Scientist: What surface does this minibinder cover on its target, a DUF2190 family protein?

Colleague: Several strands, their neighbouring loops and a short helix. All structures and binding outcomes here are computed predictions, not measurements.

Scientist: The target sequence is: MATDPRYMSFDHQYVETVQTTAAVEAHRFVTRGGAYPSAGAYAAGVSVYAAPGQGELTAKGYQVDDGTNAVYEGQLNPSTTPFKTSVFPYQGLLSIVTSGIAIVEVDSTATFAIDDAVVANATGQANDGGQGVVLGRALDAITSAGAGQYIRVKLGNEAGA

The starting binder is: SYIEYLIISIFINKKVEVESVIIKRYPQGLSLDELDILVEKAIEKKKKEAKKIGKNYVFNVKIPHEVPHN

Folding the sequences together gives this model.
């Protein structure tokens, strides 16, 4: 019988792809617009990977096609504007976990008991604040605050709506 | 795992100099250092084509990037 609970996965995830609008670190709460939420605000999910923002790309000397000066393949016409709007604006892609259990970086000031409410800070880290949209419940404890810590969060619909 | 594409445009002038590289789509999980490597490789390939064309020319390039299974 394959129904023994000991062999069931506890890390059932639903993952969606969103477009980024800013640089995003991995394991951070993110809005569906692909950026960190305001502190205590709704977030659609938790990033799986880091994604660069347009500013990071332009700082490296690349241009970014945002749909206003897009470029078509071919010989440039010297008597017209050299580039024409792309049919597709720039798309930074980012996978986010929208339901199930996600691993989230913790605010360096936060502590958690198991089942504590989790909110986001302004950089998408899990925070222990008493106010804000609850995005899920802590599955790990953090008994001493500090940088570079991670918890599992059971993402909840009371937070994600 | 599955494939997403880095989609760029490379503007090469008639002197076979790169005028600009334009990012159109950035695949998830690609680091900025990996981007530089992929772009340089694409530039080298397209310079060979640009020399044959001998005109100001824009190349659209799709470079596959393997995204781990989620």

Swapped residues are the binder's, and the partners they touch are the target's. The first mutant carries L35Y and D36E. Both original helix residues contact Tyr62, and Asp36 forms a salt bridge with Lys60. What is expected?

Colleague: Binding is likely impaired relative to the start. Both still touch Tyr62, but the salt bridge goes, as does binder Val21's backbone bond to Gln63. The longer side chains may fit poorly.

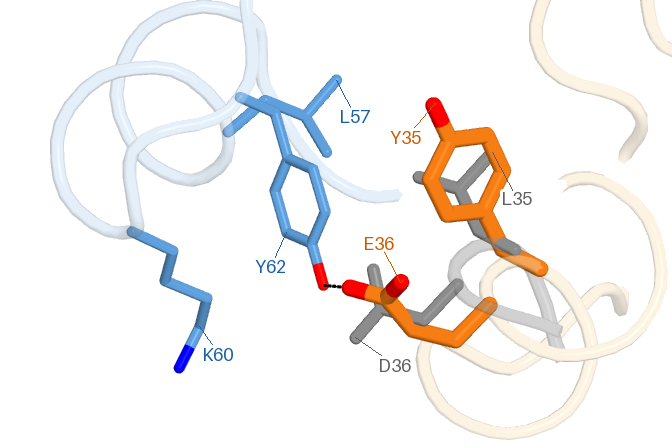
D36E and L35Y near target Leu57, Lys60 and Tyr62, with old side chains gray, new ones orange and target residues blue. Each close-up shows one of several predicted models, with close polar atoms joined by dashes; the text goes by what most predictions agree on, which may be fewer bonds.

Scientist: Arg25 rests on Leu93, and Asn56 pairs backbones with Leu76. Does R25K with N56P retain less affinity than the start?

Colleague: Yes, far less is predicted, with no reliable placement on the target. Proline might distort the loop, though Lys25 could contribute.

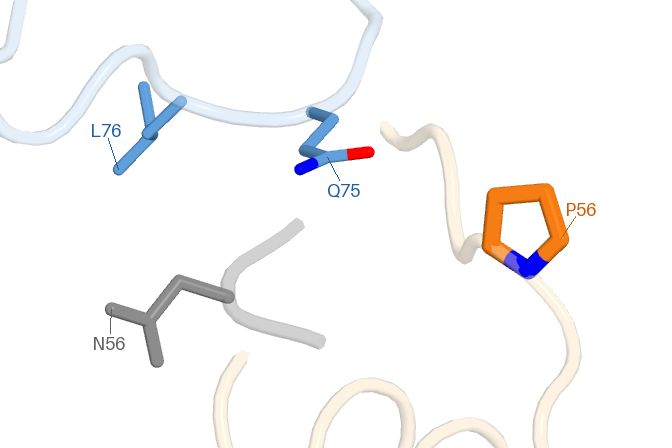
N56P overlaid on the earlier pose, beside target Gln75 and Leu76.

Scientist: Phe11 touches Leu76, Lys24 contacts Asp65, Val71 and Gln91, and Asp36 holds Lys60 and Tyr62. Are F11Y, K24L and D36P together beneficial, detrimental or neutral?

Colleague: Highly detrimental in the model, which finds no convincing complex. Proline probably disrupts the helix besides removing the salt bridge, but it isn't tested alone.

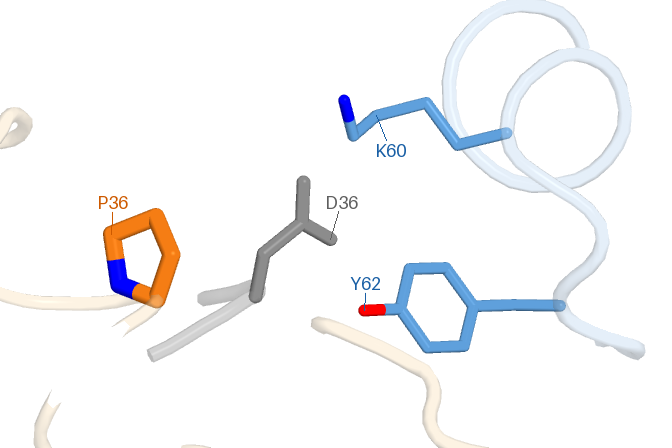
D36P overlaid on the earlier pose, near target Lys60 and Tyr62.

Scientist: Val21 lies against Tyr62 and bonds to Gln63's backbone, while Asn56 pairs with Leu76. How do V21I and N56E affect the bound state?

Colleague: It is predicted to be greatly destabilised, with no dependable pose. Both mutants replacing Asn56 fare badly, so asparagine may suit that loop's shape.

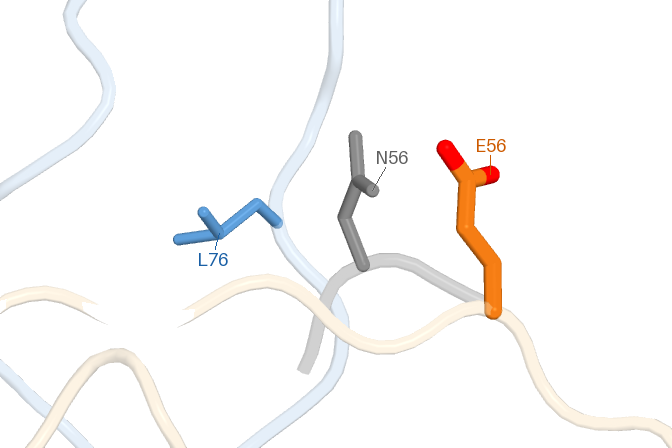
N56E overlaid on the earlier pose, beside target Leu76.

Scientist: Ile22 touches Gln63, Asp65 and Val71; Lys24 meets Asp65, Val71 and Gln91; Gln28 reaches Tyr49, Leu94 and Ser95. True or false: I22T, K24Q and Q28S would favor binding.

Colleague: True, by a large predicted margin, making this the running best. Thr22 trades Val71 for Val64, Gln24 keeps only the Gln91 backbone bond, and Ser28 bonds to Leu93's backbone. Binder Tyr2 and Glu4 gain hydrogen bonds to Thr17. Smaller side chains may seat the strand better.

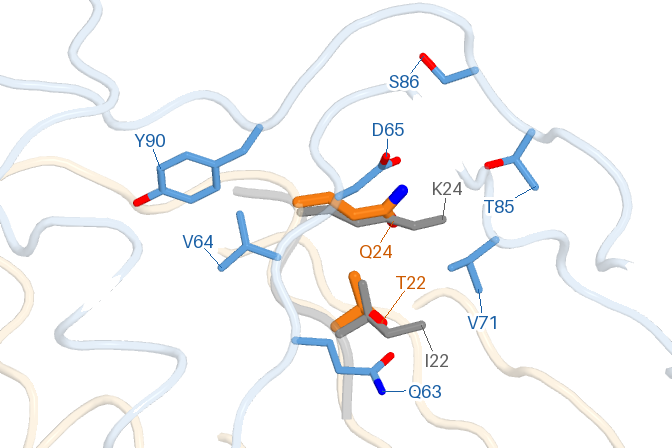
I22T and K24Q near target Gln63, Val64, Asp65 and Val71.

Scientist: Phe11 touches Leu76, Gln24 pairs with Gln91, and Tyr57 covers Gly74 and Gln75. What is expected of F11Y, Q24K and Y57V?

Colleague: Likely comparable binding, so the running best stands. Lys24 keeps the backbone bond, while Tyr11 and Val57 make no lasting contact. Gln24 alone probably doesn't explain the previous gain.

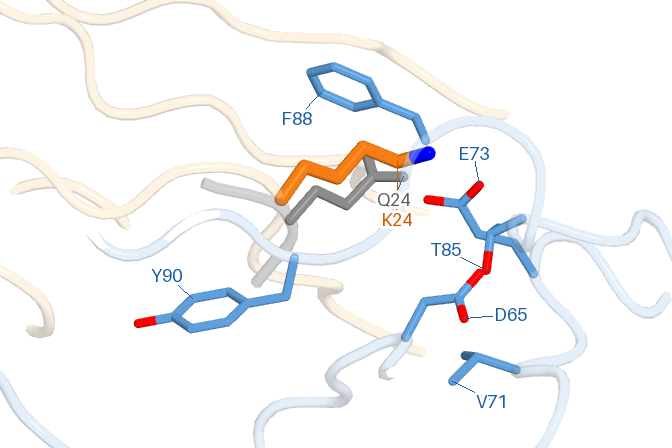
Q24K near target Asp65, Val71, Phe88 and Tyr90.

Scientist: Ser28 bonds to Leu93, Lys55 bonds to Gln75, and Phe59 grazes Glu73. Does the S28N, K55L, F59Y mutant retain less affinity?

Colleague: No, predicted affinity is about the same, and the swaps aren't kept. Asn28 bonds to Ser95, Leu55 merely touches Gln75, and Tyr59 stays peripheral. Binder Glu4 loses its Thr17 bond, so gains and losses may cancel.

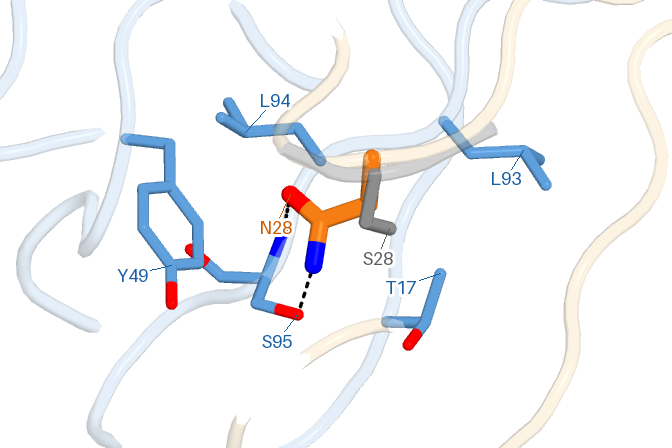
S28N near target Tyr49, Leu93, Leu94 and Ser95.

Scientist: Thr22 contacts Gln63, Val64 and Asp65, Leu35 touches Tyr62, and Pro68 meets Tyr49. Which label fits T22L, L35F and P68L?

Colleague: Severely detrimental, as predicted, without a credible docking position. Position 22 may prefer strand-favoring, beta-branched threonine or isoleucine, and both mutants with an aromatic at 35 lose ground. Neither cause is isolated.

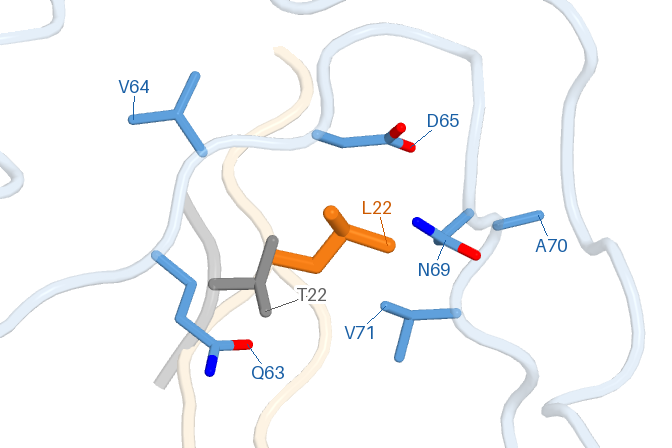
T22L overlaid on the earlier pose, near target Gln63, Val64 and Asp65.

Scientist: Ser28 bonds to Leu93, Lys55 to Gln75, and Asn60 lies against Glu73. How do S28Q, K55E and N60E affect the bound state?

Colleague: The model has it destabilised, so they are dropped. Gln28 bonds to Ser95, but Glu55 loses the Gln75 hydrogen bond, and the binder's Thr17 bonds vanish. Glu60 bonds to Glu73 through the backbone, yet their neighbouring negative charges probably repel.

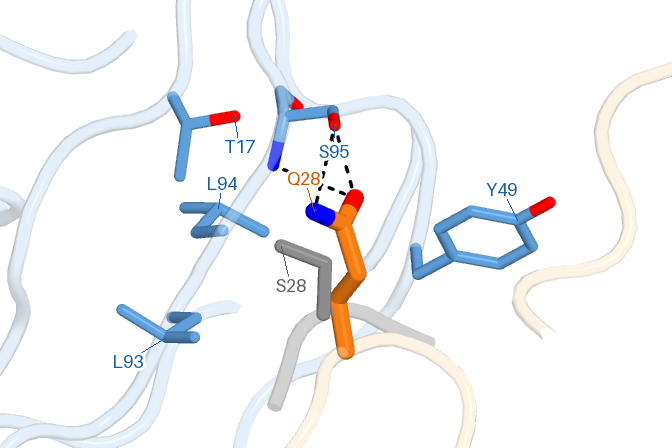
S28Q near target Tyr49, Leu93, Leu94 and Ser95.

Scientist: Tyr2 bonds to Thr17 and Lys55 to Gln75. Val58 touches Tyr72, Glu73 and Leu76 and pairs with Gly74. True or false: Y2H, K55D and V58A would favor binding.

Colleague: False; predicted binding hardly moves, and the running best stays. His2 only brushes Thr17, Asp55 still bonds to Gln75, and Ala58 retains Gly74 and Leu76. Backbone pairing may matter more than bulk here.

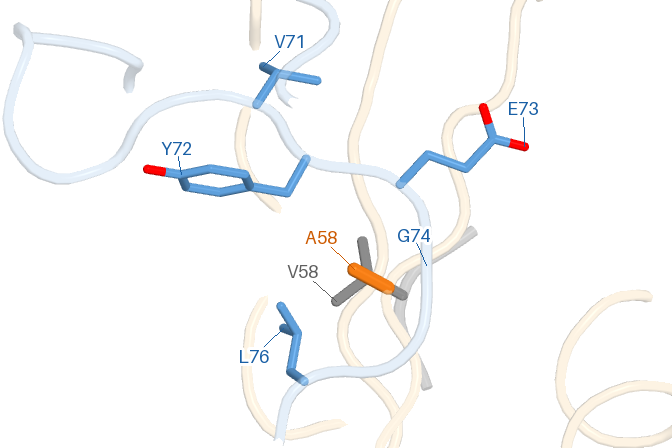
V58A near target Tyr72, Glu73, Gly74 and Leu76.

Scientist: Arg25 contacts Gln91 and Leu93, Pro27 skims Leu93, and Leu32 sits against Pro52 and Lys60. What is expected of R25F, P27A and L32A?

Colleague: Likely much impaired binding, with no trustworthy pose. Alanine may leave a gap by Pro52, and both mutants replacing Arg25 fare badly, though each has other swaps.

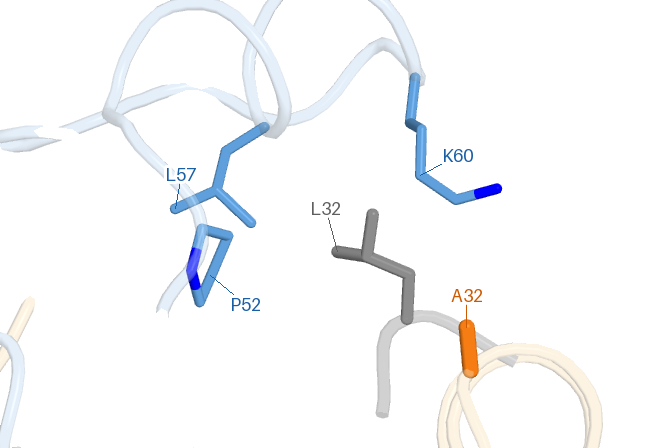
L32A overlaid on the earlier pose, near target Pro52, Leu57 and Lys60.

Scientist: Glu4 bonds to Thr17 and touches Leu93, Ser9 grazes Val71, and Asn60 contacts Glu73. Does the E4F, S9N, N60T mutant retain less affinity?

Colleague: No, it is predicted to hold more and becomes the running best. Phe4 lies across Thr17 and Leu93, plausibly burying nonpolar surface. Uncharged Thr60 makes a backbone bond with Glu73, Asn9 remains marginal, and binder Gln24 gains a bond to Phe88's backbone. Credit can't be divided.

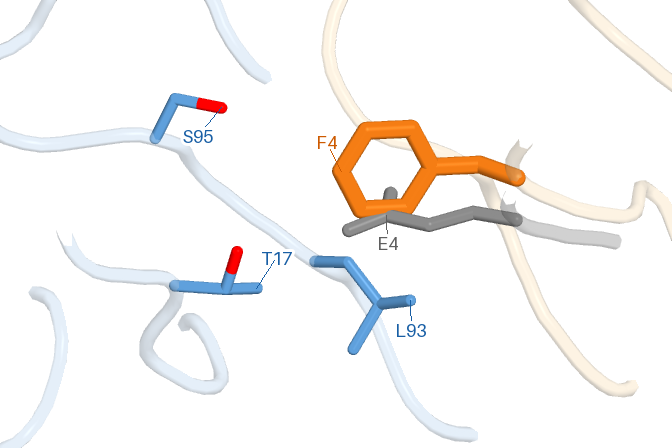
E4F near target Thr17, Leu93 and Ser95.

Scientist: Ser28 now touches Leu93 and Leu94 and bonds to Ser95, while Tyr57 covers Gly74 and Gln75. Are S28Q and Y57V beneficial, detrimental or neutral?

Colleague: Strongly detrimental in the prediction, with no settled pose. Both residues appear in earlier designs that dock, so the contacts don't explain this.

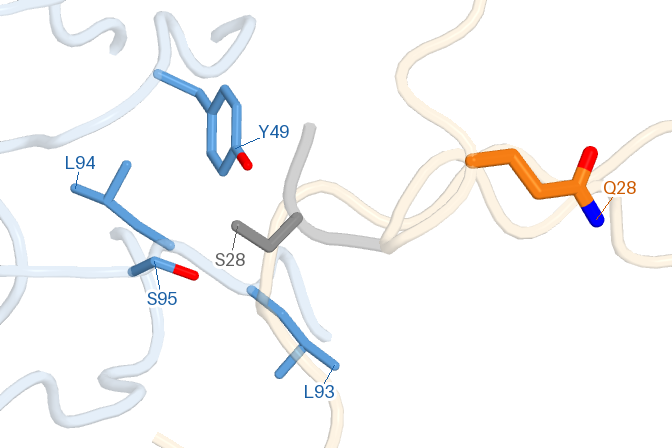
S28Q overlaid on the earlier pose, near target Tyr49, Leu93, Leu94 and Ser95.

Scientist: Tyr26 nestles among Pro52, Leu57 and Tyr90, pairing backbones with Gln91 and Leu93. Gly29 skims Tyr49, and Lys55 touches Gln75. How do Y26H, G29V and K55S affect the bound state?

Colleague: It is predicted to be much less stable. Val29 contacts Tyr49 and Ser55 keeps Gln75, but His26 loses Leu57, and binder Ser28 loses its Ser95 bonds. The smaller, more polar ring may underfill this hydrophobic patch.

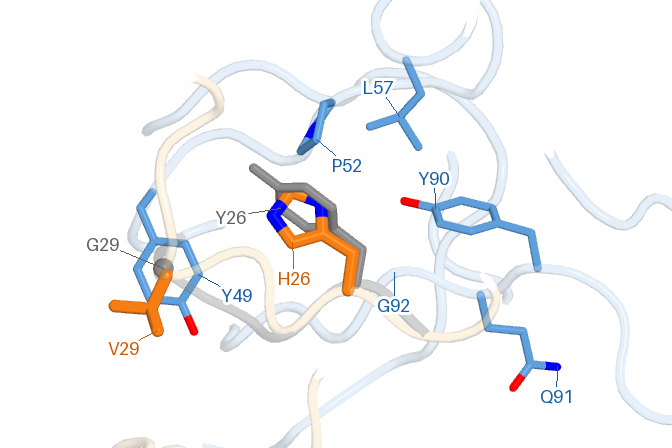
Y26H and G29V near target Tyr49, Pro52, Leu57 and Tyr90.

Scientist: Ile23 touches Leu57, Tyr62 and Tyr90 and pairs with Gln63, Tyr26 occupies that patch, and Phe59 grazes Glu73. True or false: I23V, Y26G and F59W would favor binding.

Colleague: False; they are expected to disfavor it heavily. Val23 keeps its partners and Trp59 stays peripheral, but Gly26 gives up the ring's packing and the backbone bonds, the likeliest cause.

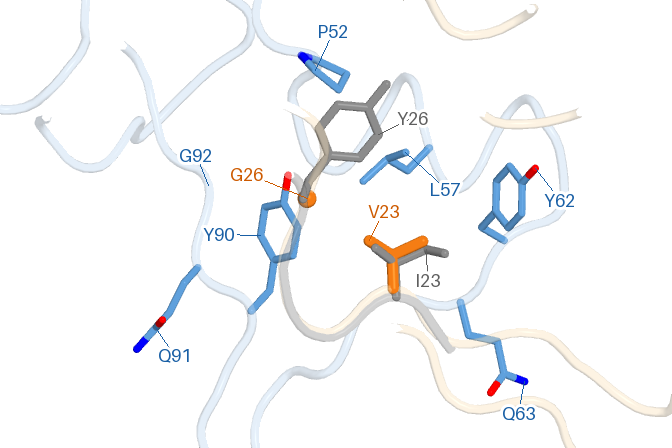
I23V and Y26G near target Pro52, Leu57, Tyr62 and Tyr90.

Scientist: Tyr26 contacts Pro52, Leu57 and Tyr90, and Val67 just reaches Tyr49. What is expected of Y26W with V67I?

Colleague: Likely improved binding, so both are kept. Trp26 preserves those contacts and the backbone pairing, Ile67 settles against Tyr49, and binder Gln24 gains contact with Asp65. Both larger side chains may bury more nonpolar surface.

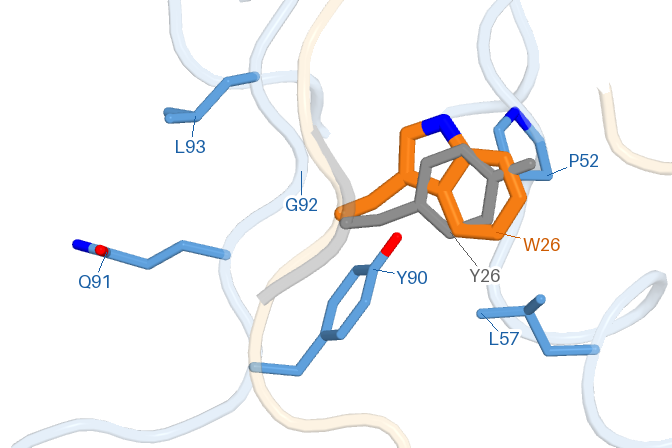
Y26W near target Pro52, Leu57, Tyr90 and Leu93.

Scientist: Which design is best overall?

Colleague: That one, predicted to bind far better than the start. It carries E4F, S9N, I22T, K24Q, Y26W, Q28S, N60T and V67I: SYIFYLIINIFINKKVEVESVTIQRWPSGLSLDELDILVEKAIEKKKKEAKKIGKNYVFTVKIPHEIPHN

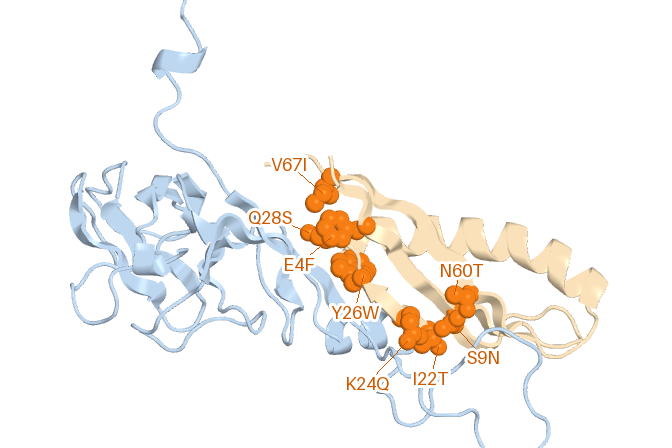
The final complex, target pale blue and binder pale orange, with changed side chains as orange spheres.

Scientist: What does this target want from a binder?

Colleague: The predictions favor backbone pairing from binder positions 21 to 26 with target Gln63, Gln91 and Leu93, and from 56 and 58 with Leu76 and Gly74. They favor a large aromatic at 26 against Pro52, Leu57 and Tyr90, flanked by aliphatic Ile23 and Leu32, with Asp36 reaching Lys60 and Tyr62.

With most swaps grouped, the rest is more tentative: threonine at 22, a small polar residue at 28, hydrophobic side chains at 4 and 67, and keeping Arg25 and Asn56. Position 55 seems tolerant. The predictions disfavor shrinking 26, aromatics at 35, proline at 36 or 56, and a negative charge at 60 beside target Glu73.